# Reading a nanobody's grip on a helical bacterial protein

## The surface being covered

What does the binder cover? The target is a DUF3144 domain-containing protein from bacteria. The covered surface is built from two helical stretches, Met7 to Asn22 and Leu73 to Glu88, with a short loop, Ser2 to Asp6, at one edge. Greasy residues such as Met7, Ile18, Leu73 and Val81 sit among acids such as Asp8, Asp15, Glu77 and Glu88, with the aromatic Tyr11 and Tyr82 also exposed.

The target's sequence: MSKNIDMDTLYKTADKFIDLANILAQEDKSGTVGSAFRFAAARYSAFELSLSNRDLAKEKEELKEELLKDYALMLDENLDVYIRHLREKAQQEKSQSKLKVFS

The binder is a nanobody, a single antibody domain that grips mainly through three loops, CDR1, CDR2 and CDR3, held on a framework. Residues are numbered sequentially along each chain.

The starting binder's sequence: QVQLQESGGGLVQAGGSLRLSCAAAGRTSLTLSMGWFRQAPGKEREFVGTMFGSRKFKYYADSVKGRFIISRDNAKNTVYLQMNSLKPEDTAVYYCAAFAINIGNGTYEVYWGQGTQVTVSS

Computed backbone of the complex, before any changes:
């Protein structure tokens, strides 16, 4: 993740993409929307790099590795939020069952 | 869903230090990042720094890098901003922010504190 990006702007901008994906996913449940989202990210990344001063032919593997490393970090942290949520949901269901038994 | 309360602001001489605190309450488990923003009189709110994710990666605005340190006490649900080598340009209202996931649709909500005033005299 770039050190120069305002985190508030990042999240708000990312939400615009997610909102569109959610709209499209209401119409198409096949998994295509998620695949297209990831494909678009790869295409746009290559486009942005084409505008840089980098030599894409010589630096392809380095550039690819850098982008994949950043994505993996973002994915790990987002998965951890959902993991915590699911753990808490399971604990809440156990507490509700316990409360129900005592009432 | 997340309530934030800042504290620790005040008046300090240039070159001095302050530590800001931000206590979080409510559904804090959904929070992906917590951080600090500031707004000087007549200026737009600007990013100061953030602590991202469970591995607590830290990112700072260039203007504060090396002088400000974000840390967190998970037991107290509190994030801190240690501000060293303060300059008059650091004078602002400092806001704590939390970025929490909306489970239902994958978007994020931003929660803000009330702000705490930091004034650095020359």
């Amino acid at each position: 993740m770039s050190k120069n990006i305002d985190m508030d702007t990042l999240y708000k901008t990312a939400d615009k993409f997610i909102d569109l994906a959610n709209i499209l996913a209401q119409e198409d449940k096949s998994g295509t929307v998620g695949s297209a989202f990831r494909f678009a990210a790869a295409r746009y990344s290559a486009f942005e790099l084409s505008l840089s001063n980098r030599d894409l032919a010589k630096e392809k593997e380095e550039l690819k590795e850098e982008l994949l490393k950043d994505y993996a970090l973002m994915l790990d942290e987002n998965l951890d939020v959902y993991i915590r949520h699911l753990r808490e949901k399971a604990q809440q269901e156990k507490s509700q069952s316990k409360l129900k038994v005592f009432s | 869903q997340v309530q934030l309360q800042e504290s620790g602001g005040g008046l300090v001489q240039a070159g001095g230090s302050l530590r800001l605190s931000c206590a979080a309450a409510g559904r804090t488990s959904l929070t992906l990042s917590m951080g600090w923003f500031r707004q000087a009189p007549g200026k737009e709110r600007e990013f100061v720094g953030t602590m991202f994710g469970s591995r607590k990666f830290k990112y700072y605005a260039d203007s504060v890098k090396g002088r400000f340190i974000i840390s967190r006490d998970n037991a107290k649900n509190t994030v801190y901003l240690q501000m060293n080598s303060l300059k008059p340009e650091d004078t602002a209202v400092y806001y704590c922010a939390a970025f929490a996931i909306n489970i239902g649709n994958g978007t994020y909500e931003v929660y803000w504190g009330q702000g705490t005033q930091v004034t650095v005299s020359s």

Each candidate below applies one or more swaps to the baseline, the best design so far. Every structure and every verdict on binding here is computed, not measured at the bench.

## CDR3 beside Tyr11, Asp15 and Ile18

What happens when a candidate combines T31K in CDR1 with T107N and Y108W in CDR3? It is predicted to destabilize the complex severely, so the baseline stays. There, the binder's Thr31 makes a backbone hydrogen bond to the target's Arg84, Thr107 packs against Asp15 and Ile18, and Tyr108 packs on Tyr11, hydrogen-bonds to Asn78 and makes a backbone hydrogen bond to Asp15. The candidate's pose is too uncertain to say what replaces these. Lysine may be unwelcome near the positive Arg84, but the three swaps cannot be separated.

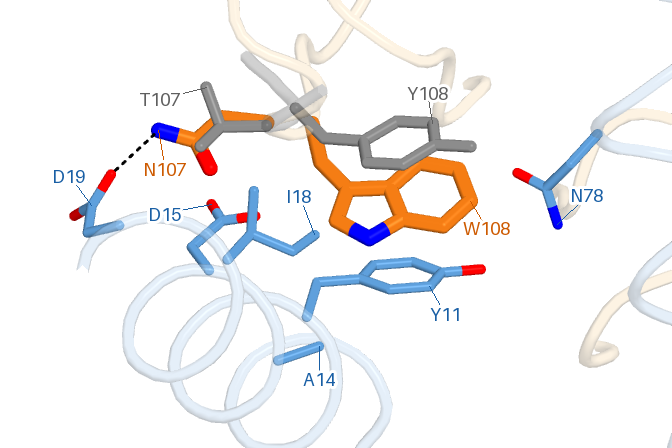
T107N and Y108W near the target's Tyr11, Ala14, Asp15, Ile18, Asp19 and Asn78, with the old side chains gray, the new ones orange and the target's residues blue. These views use one predicted model apiece and draw its polar contacts as dashes; a bond that most other predictions lack is treated as absent in the text.

What if G106K alone is made, one position earlier in the same loop? This candidate is a far poorer predicted binder, and the baseline is kept. Gly106 only grazes the target's Ile18 and Tyr82, and no trustworthy pose shows where Lys106 would go. A likely reason is size: glycine has no side chain, while lysine brings a long, charged one into a close-fitting spot.

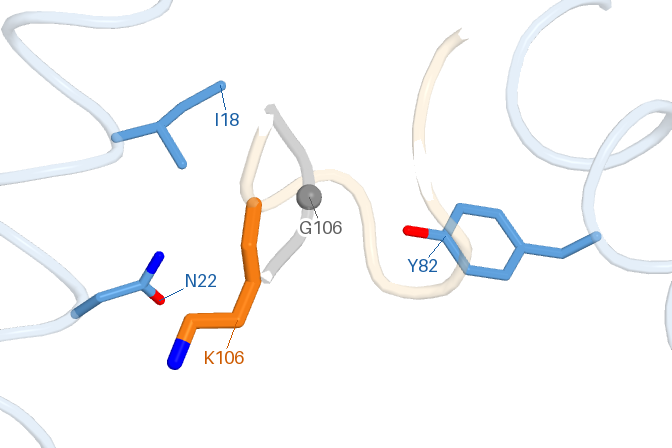
G106K laid onto the earlier design's pose, near the target's Ile18, Asn22 and Tyr82.

And if Y108I is the only swap? The candidate is predicted to stabilize the complex by a wide margin and becomes the new baseline. Ile108 still packs on the target's Tyr11 and keeps the backbone hydrogen bond to Asp15, while the tyrosine's hydrogen bond to Asn78 disappears. The contact list alone would not foretell such a gain. Perhaps a compact, greasy side chain simply suits this spot better than a larger, partly polar ring.

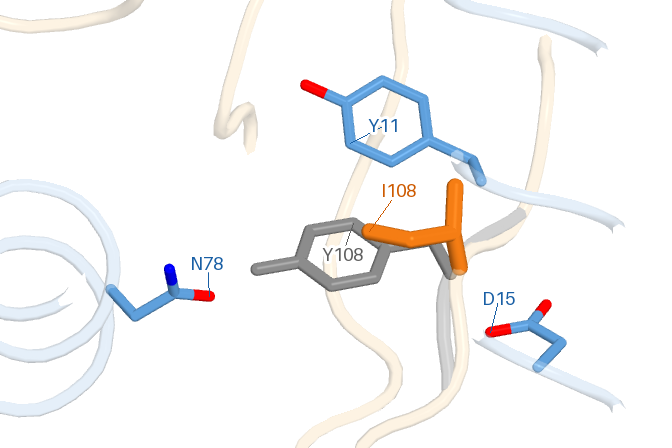
Y108I near the target's Tyr11, Asp15 and Asn78.

## Three loops around Met7, Tyr11 and Glu77

Can the baseline take R27K and S33K in CDR1 together with F99W in CDR3? The result is a far poorer predicted binder, and the baseline does not change. Arg27 had a salt bridge with the target's Glu88, and Lys27 holds no steady contact. Ser33 gives up its hydrogen bond to Tyr11, though Lys33 packs on Met7 and Tyr11. Trp99 keeps Phe99's packing on Tyr11 but not on Asp8. Elsewhere, framework residues Phe37 and Phe47 lose packing on Asp8 and on Ile5 and Asp6, while Ser29 and Leu30 gain packing on Arg84 and His85. The lost charge pairing may contribute, but no single swap can be blamed.

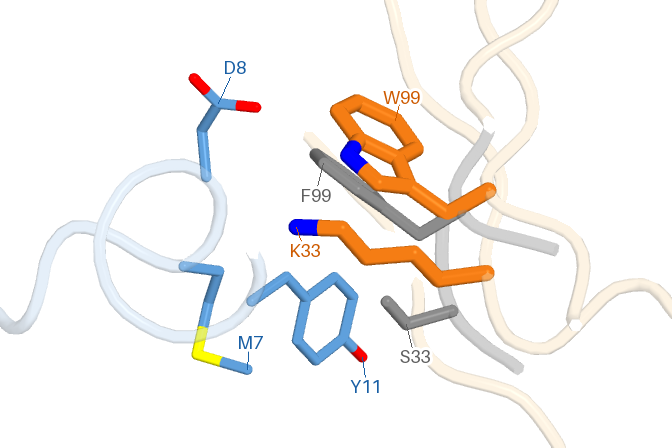
S33K and F99W near the target's Met7, Asp8 and Tyr11.

What do S33Y in CDR1, F52L in CDR2 and I101V in CDR3 do as a set? They give a poorer predicted binder, so the baseline stands. Tyr33 packs on the target's Met7 but loses serine's hydrogen bond to Tyr11. Leu52 keeps Glu77 but drops Phe52's packing on Met1 and Met7, and Val101 holds Val81 and Tyr82 but not Asn78. Phe47's packing on Ile5 and Arg55's backbone hydrogen bond to Glu77 also go, against one gain, Leu30 on His85. The smaller side chains at 52 and 101 probably reach less of the surface, though their separate effects are unknown.

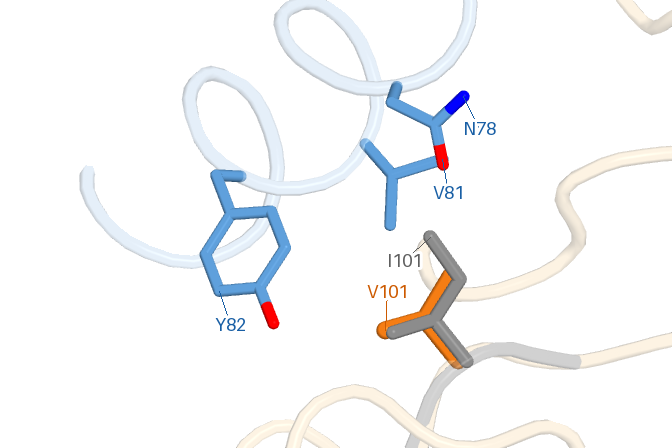
I101V near the target's Asn78, Val81 and Tyr82.

How does the baseline respond to T31I and S33D in CDR1 with F52S in CDR2? This candidate is a better predicted binder, and all three swaps are carried forward. Ile31 retains the backbone hydrogen bond to the target's Arg84. Asp33 keeps the hydrogen bond to Tyr11 and adds packing on it. Ser52 gives up Met1 and Met7 but hydrogen-bonds to Glu77, where Gly53 adds a backbone hydrogen bond. Phe57 and Tyr59 gain packing on Met74 and Met7, while Leu32's packing on Tyr11, Phe47's on Ile5 and Arg55's salt bridge with Asp76 are lost. A small polar residue plausibly suits the charged Glu77 better than phenylalanine, but the gain belongs to the set.

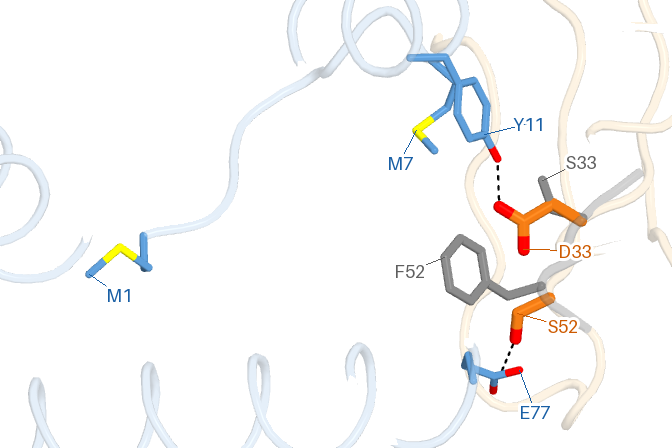
S33D and F52S near the target's Met1, Met7, Tyr11 and Glu77.

## CDR3 toward Tyr82 and His85

What if CDR3 takes F99L, I103T and T107I at once? The candidate is predicted to destabilize the complex badly, and the baseline is retained. Before, Phe99 packs on the target's Tyr11, Ile103 on Tyr82 and His85, and Thr107 on Asp15 and Ile18. Afterwards the binder has shifted and none of the three new residues holds a steady contact. Gly53's backbone hydrogen bond to Glu77, Phe57's packing on Met74 and Ile108's on Tyr11 vanish too. The more polar threonine at 103 may fit its aromatic neighbors poorly, but which swap moves the binder is unclear.

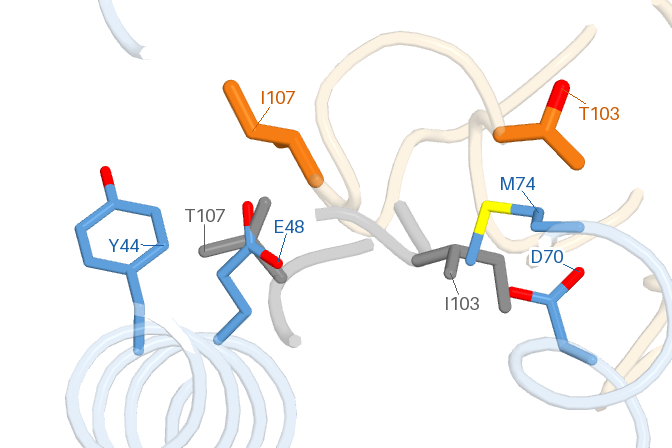
F99L, I103T and T107I make up this candidate; I103T and T107I are shown near the target's Tyr44, Glu48, Asp70 and Met74, with the old binder laid onto the new pose.

Does position 103 notice the milder I103V? Hardly: predicted binding is about unchanged, and the baseline keeps isoleucine. Val103 packs on the same target residues, Tyr82 and His85. The two side chains are both greasy and similar in size, which probably explains the tie.

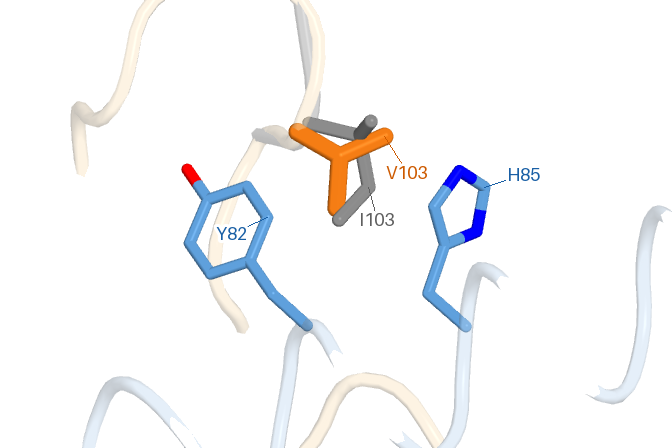
I103V near the target's Tyr82 and His85.

## CDR2 and CDR1 along Leu73, Glu77 and Val81

What does K56R do in CDR2? It leaves the predicted stability of the complex about where it was, so it is not adopted. Lys56 merely brushes the target's Leu73, whereas Arg56 packs against it. The positive charge is preserved, and the extra contact seems to be worth little.

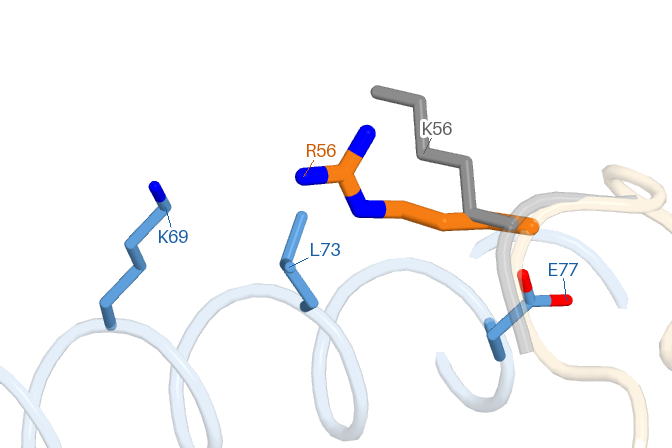
K56R near the target's Lys69, Leu73 and Glu77.

What if L32N puts an amide in CDR1? The candidate is a poorer predicted binder, and the baseline holds. Leu32 packs on the target's Glu77, Asn78 and Val81; Asn32 keeps only Val81. Packing by Ser52 on Glu77 and by Phe57 on Met74 is lost as well. A polar side chain is probably a weak partner for the greasy Val81.

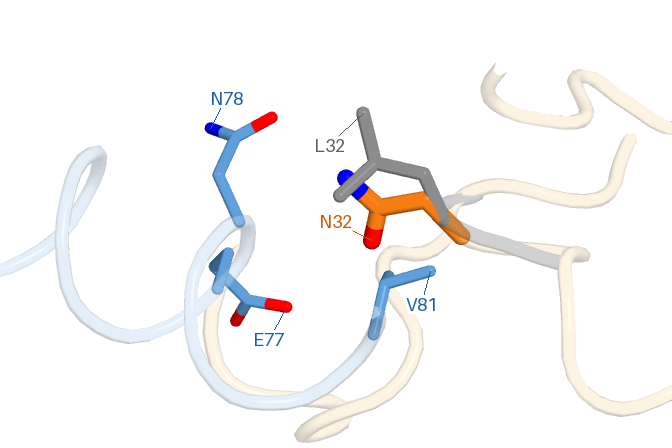
L32N near the target's Glu77, Asn78 and Val81.

Could S29K in CDR1, S52K in CDR2 and I108G in CDR3 work together? This candidate is a far poorer predicted binder, leaving the baseline in place. Ser29's backbone hydrogen bond to the target's Arg84 and its hydrogen bond to Glu88 both vanish. Lys52 does form a salt bridge with Glu77 and a hydrogen bond to Tyr11, and Gly108 keeps the backbone hydrogen bond to Asp15 but not the packing on Tyr11. Asp33 and Arg55 gain packing on Met7 and Glu77, while Phe37 loses Asp8, Phe47 loses Met7 and Gly53 loses its backbone bond to Glu77. Removing the greasy side chain at 108 likely hurts, though the swaps cannot be judged apart.

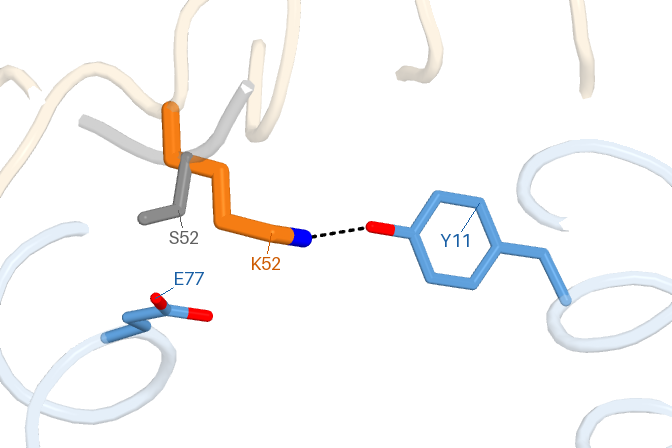
S52K near the target's Tyr11 and Glu77.

How does F57L, a lone swap in CDR2, compare? It is predicted to stabilize the complex and becomes the baseline. Leu57 packs on the same target residues as Phe57 did: Leu73, Met74 and Glu77. Around it, Leu32 regains Tyr11, Phe47 regains Ile5 and Lys56 now packs on Leu73. Leucine stays greasy while being smaller, which may let its neighbors settle closer, but the contacts only hint at this.

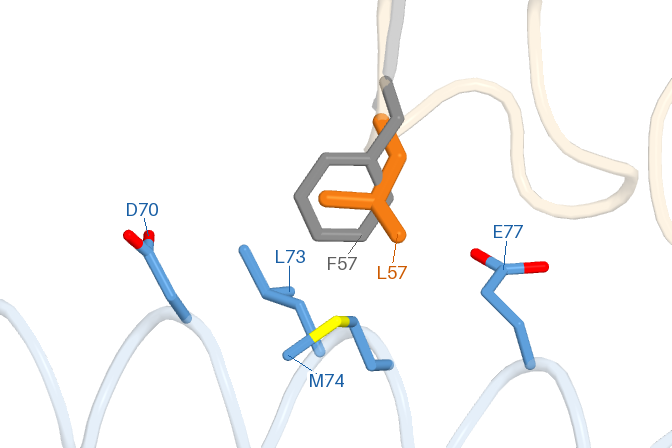
F57L near the target's Asp70, Leu73, Met74 and Glu77.

## CDR1 over Tyr11, Val81 and His85

What follows from L32S? The complex is predicted to be less stable, and the baseline keeps leucine. Leu32 packs on the target's Tyr11, Glu77, Asn78 and Val81, while Ser32 just skims Tyr11 and Val81. Phe99 also loses its packing on Asp8. Serine is probably too small and polar to fill leucine's place.

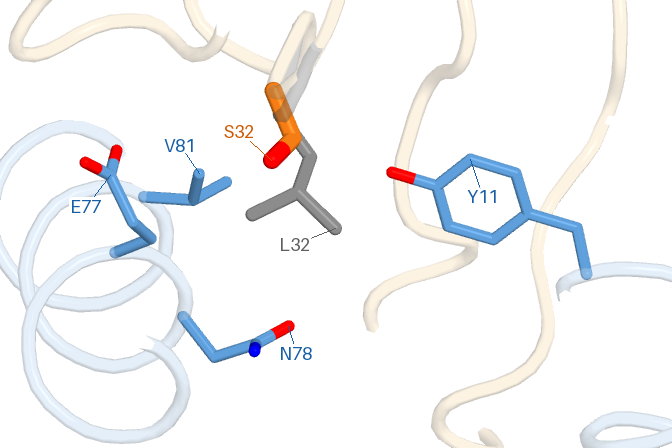
L32S near the target's Tyr11, Glu77, Asn78 and Val81.

Would L30Y, with its larger ring, matter? Predicted binding stays about level, and the baseline is unchanged. Leu30 lightly touches the target's Val81 and His85; Tyr30 packs on both and hydrogen-bonds to His85, and Ile103 gains a backbone hydrogen bond to Tyr82. Why these additions bring no predicted gain is not evident from the contacts.

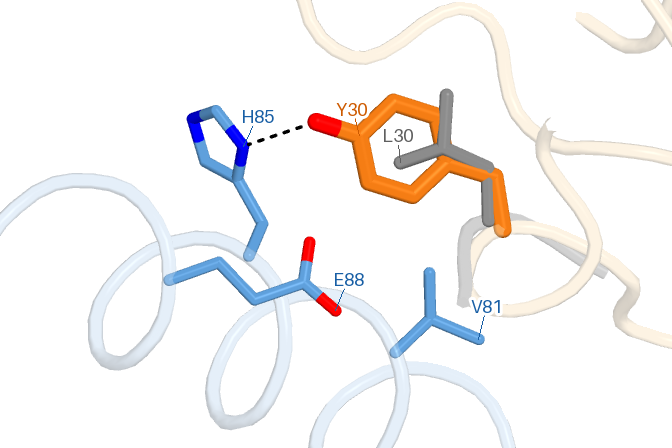
L30Y near the target's Val81, His85 and Glu88.

## The rim near Met7 and Asp8

Can Y59R replace an aromatic ring in CDR2 with a charged chain? It makes almost no difference to predicted binding, so the baseline remains. Both Tyr59 and Arg59 pack on the target's Met7. The long arginine can apparently cover the methionine about as well as the ring does.

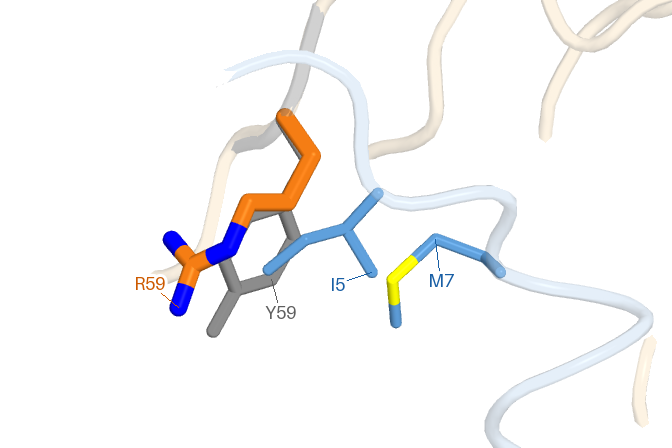
Y59R near the target's Ile5 and Met7.

What about L30N in CDR1 with F99Y and V110P in CDR3? The trio is predicted to bind about as well as the baseline, which stays. Asn30 keeps a faint touch on the target's Val81 but loses His85. Tyr99 still packs on Asp8 and Tyr11 and adds a hydrogen bond to Asp8, Pro110 loses Val110's slight touch on Asp8, and Ile103 gains a backbone hydrogen bond to Tyr82. Small gains and losses may cancel here.

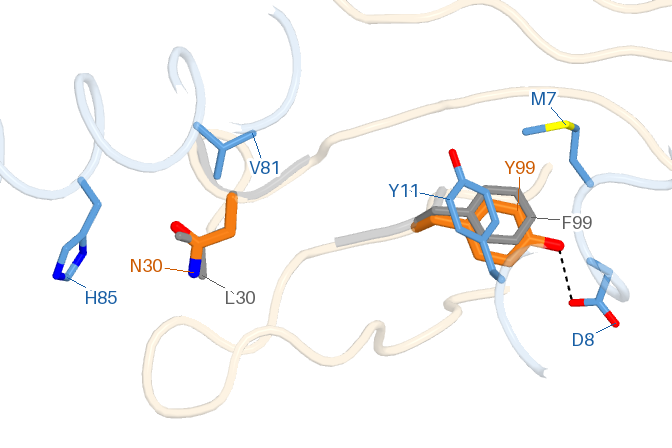
L30N and F99Y near the target's Met7, Asp8, Tyr11, Val81 and His85.

Do L57R and Y59G in CDR2 combine well with I101M in CDR3? They yield a poorer predicted binder, and the baseline survives. Arg57 gains a salt bridge with the target's Glu77 but loses Leu73 and Met74, and Gly59 no longer reaches Met7. Met101 keeps Val81 and Tyr82 and adds Asn78. Ser54 gains packing on Glu77 and Ile103 a backbone hydrogen bond to Tyr82, but Asp33 now sits near the like-charged Glu77, Phe47 loses Ile5, and Ser52 and Gly53 lose contacts with Glu77. The greasy contact given up probably outweighs the new charge pair, although the swaps came together.

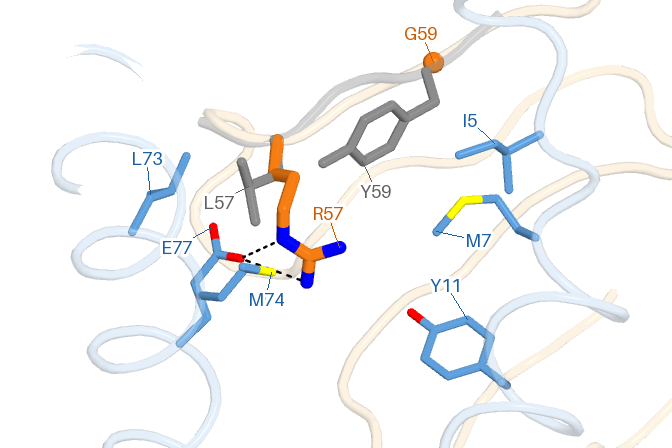
L57R and Y59G near the target's Ile5, Met7, Tyr11, Leu73, Met74 and Glu77.

Does V110P, made alone at the end of CDR3, change anything? Predicted binding is essentially the same, and the baseline keeps valine. Val110 and Pro110 each touch the target's Asp8 only lightly, so there is little to gain or lose.

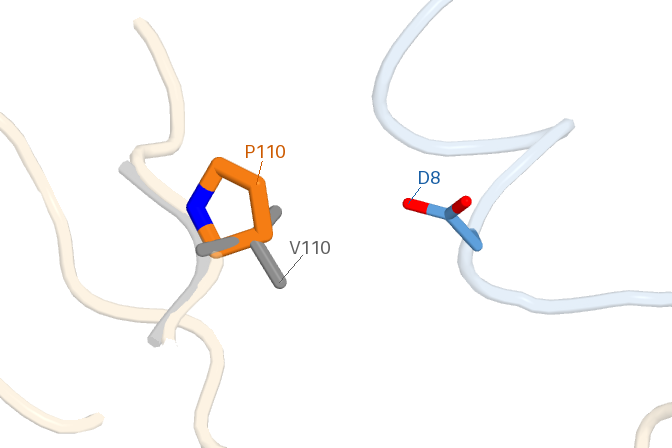
V110P near the target's Asp8.

## The whole interface and what it asks for

Which design comes out on top? It is the baseline set by F57L, which also carries Y108I, T31I, S33D and F52S. It is a far better predicted binder than the starting design.

The final binder's sequence: QVQLQESGGGLVQAGGSLRLSCAAAGRTSLILDMGWFRQAPGKEREFVGTMSGSRKLKYYADSVKGRFIISRDNAKNTVYLQMNSLKPEDTAVYYCAAFAINIGNGTIEVYWGQGTQVTVSS

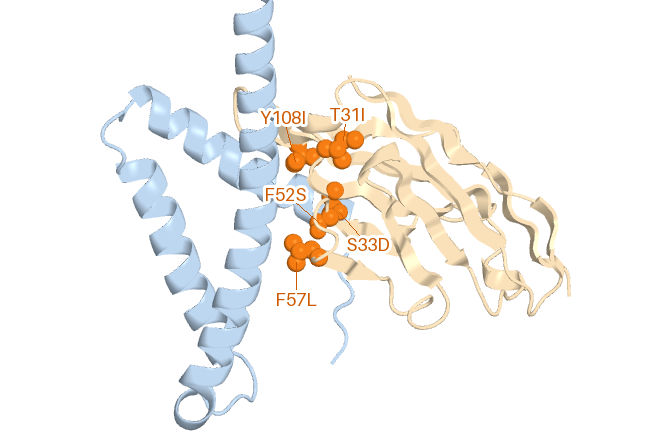
The whole final complex, with the target pale blue, the binder pale orange and the side chains that differ from the start as orange spheres.

What does this target want from a binder? The predictions favor greasy side chains of moderate size at a few central positions. At 108, isoleucine against Tyr11 is predicted to be much better than tyrosine, and the sets containing tryptophan or glycine there fare far worse. At 57, leucine beats phenylalanine over Leu73 and Met74. At 32, leucine is favored over both asparagine and serine. At 103, isoleucine and valine serve equally against Tyr82 and His85.

Around Glu77 and Tyr11, the favored set has serine at 52 and aspartate at 33, with isoleucine at 31, but their shares of the gain are unresolved. Salt bridges to Glu77 from Lys52 and Arg57 both appear in poorer candidates, so a new charge pair is no guarantee of a gain.

What is best avoided? Lysine at Gly106 is the clearest warning. Changes at 29, 101 and 107 appear only in losing sets, so keeping serine, isoleucine and threonine there is the cautious choice, not a proven need. Phenylalanine at 99 looks sound, and tyrosine is tolerated in one mixed set. Positions 30, 56, 59 and 110 each accept at least one swap with little predicted effect, which leaves them freer for other design needs.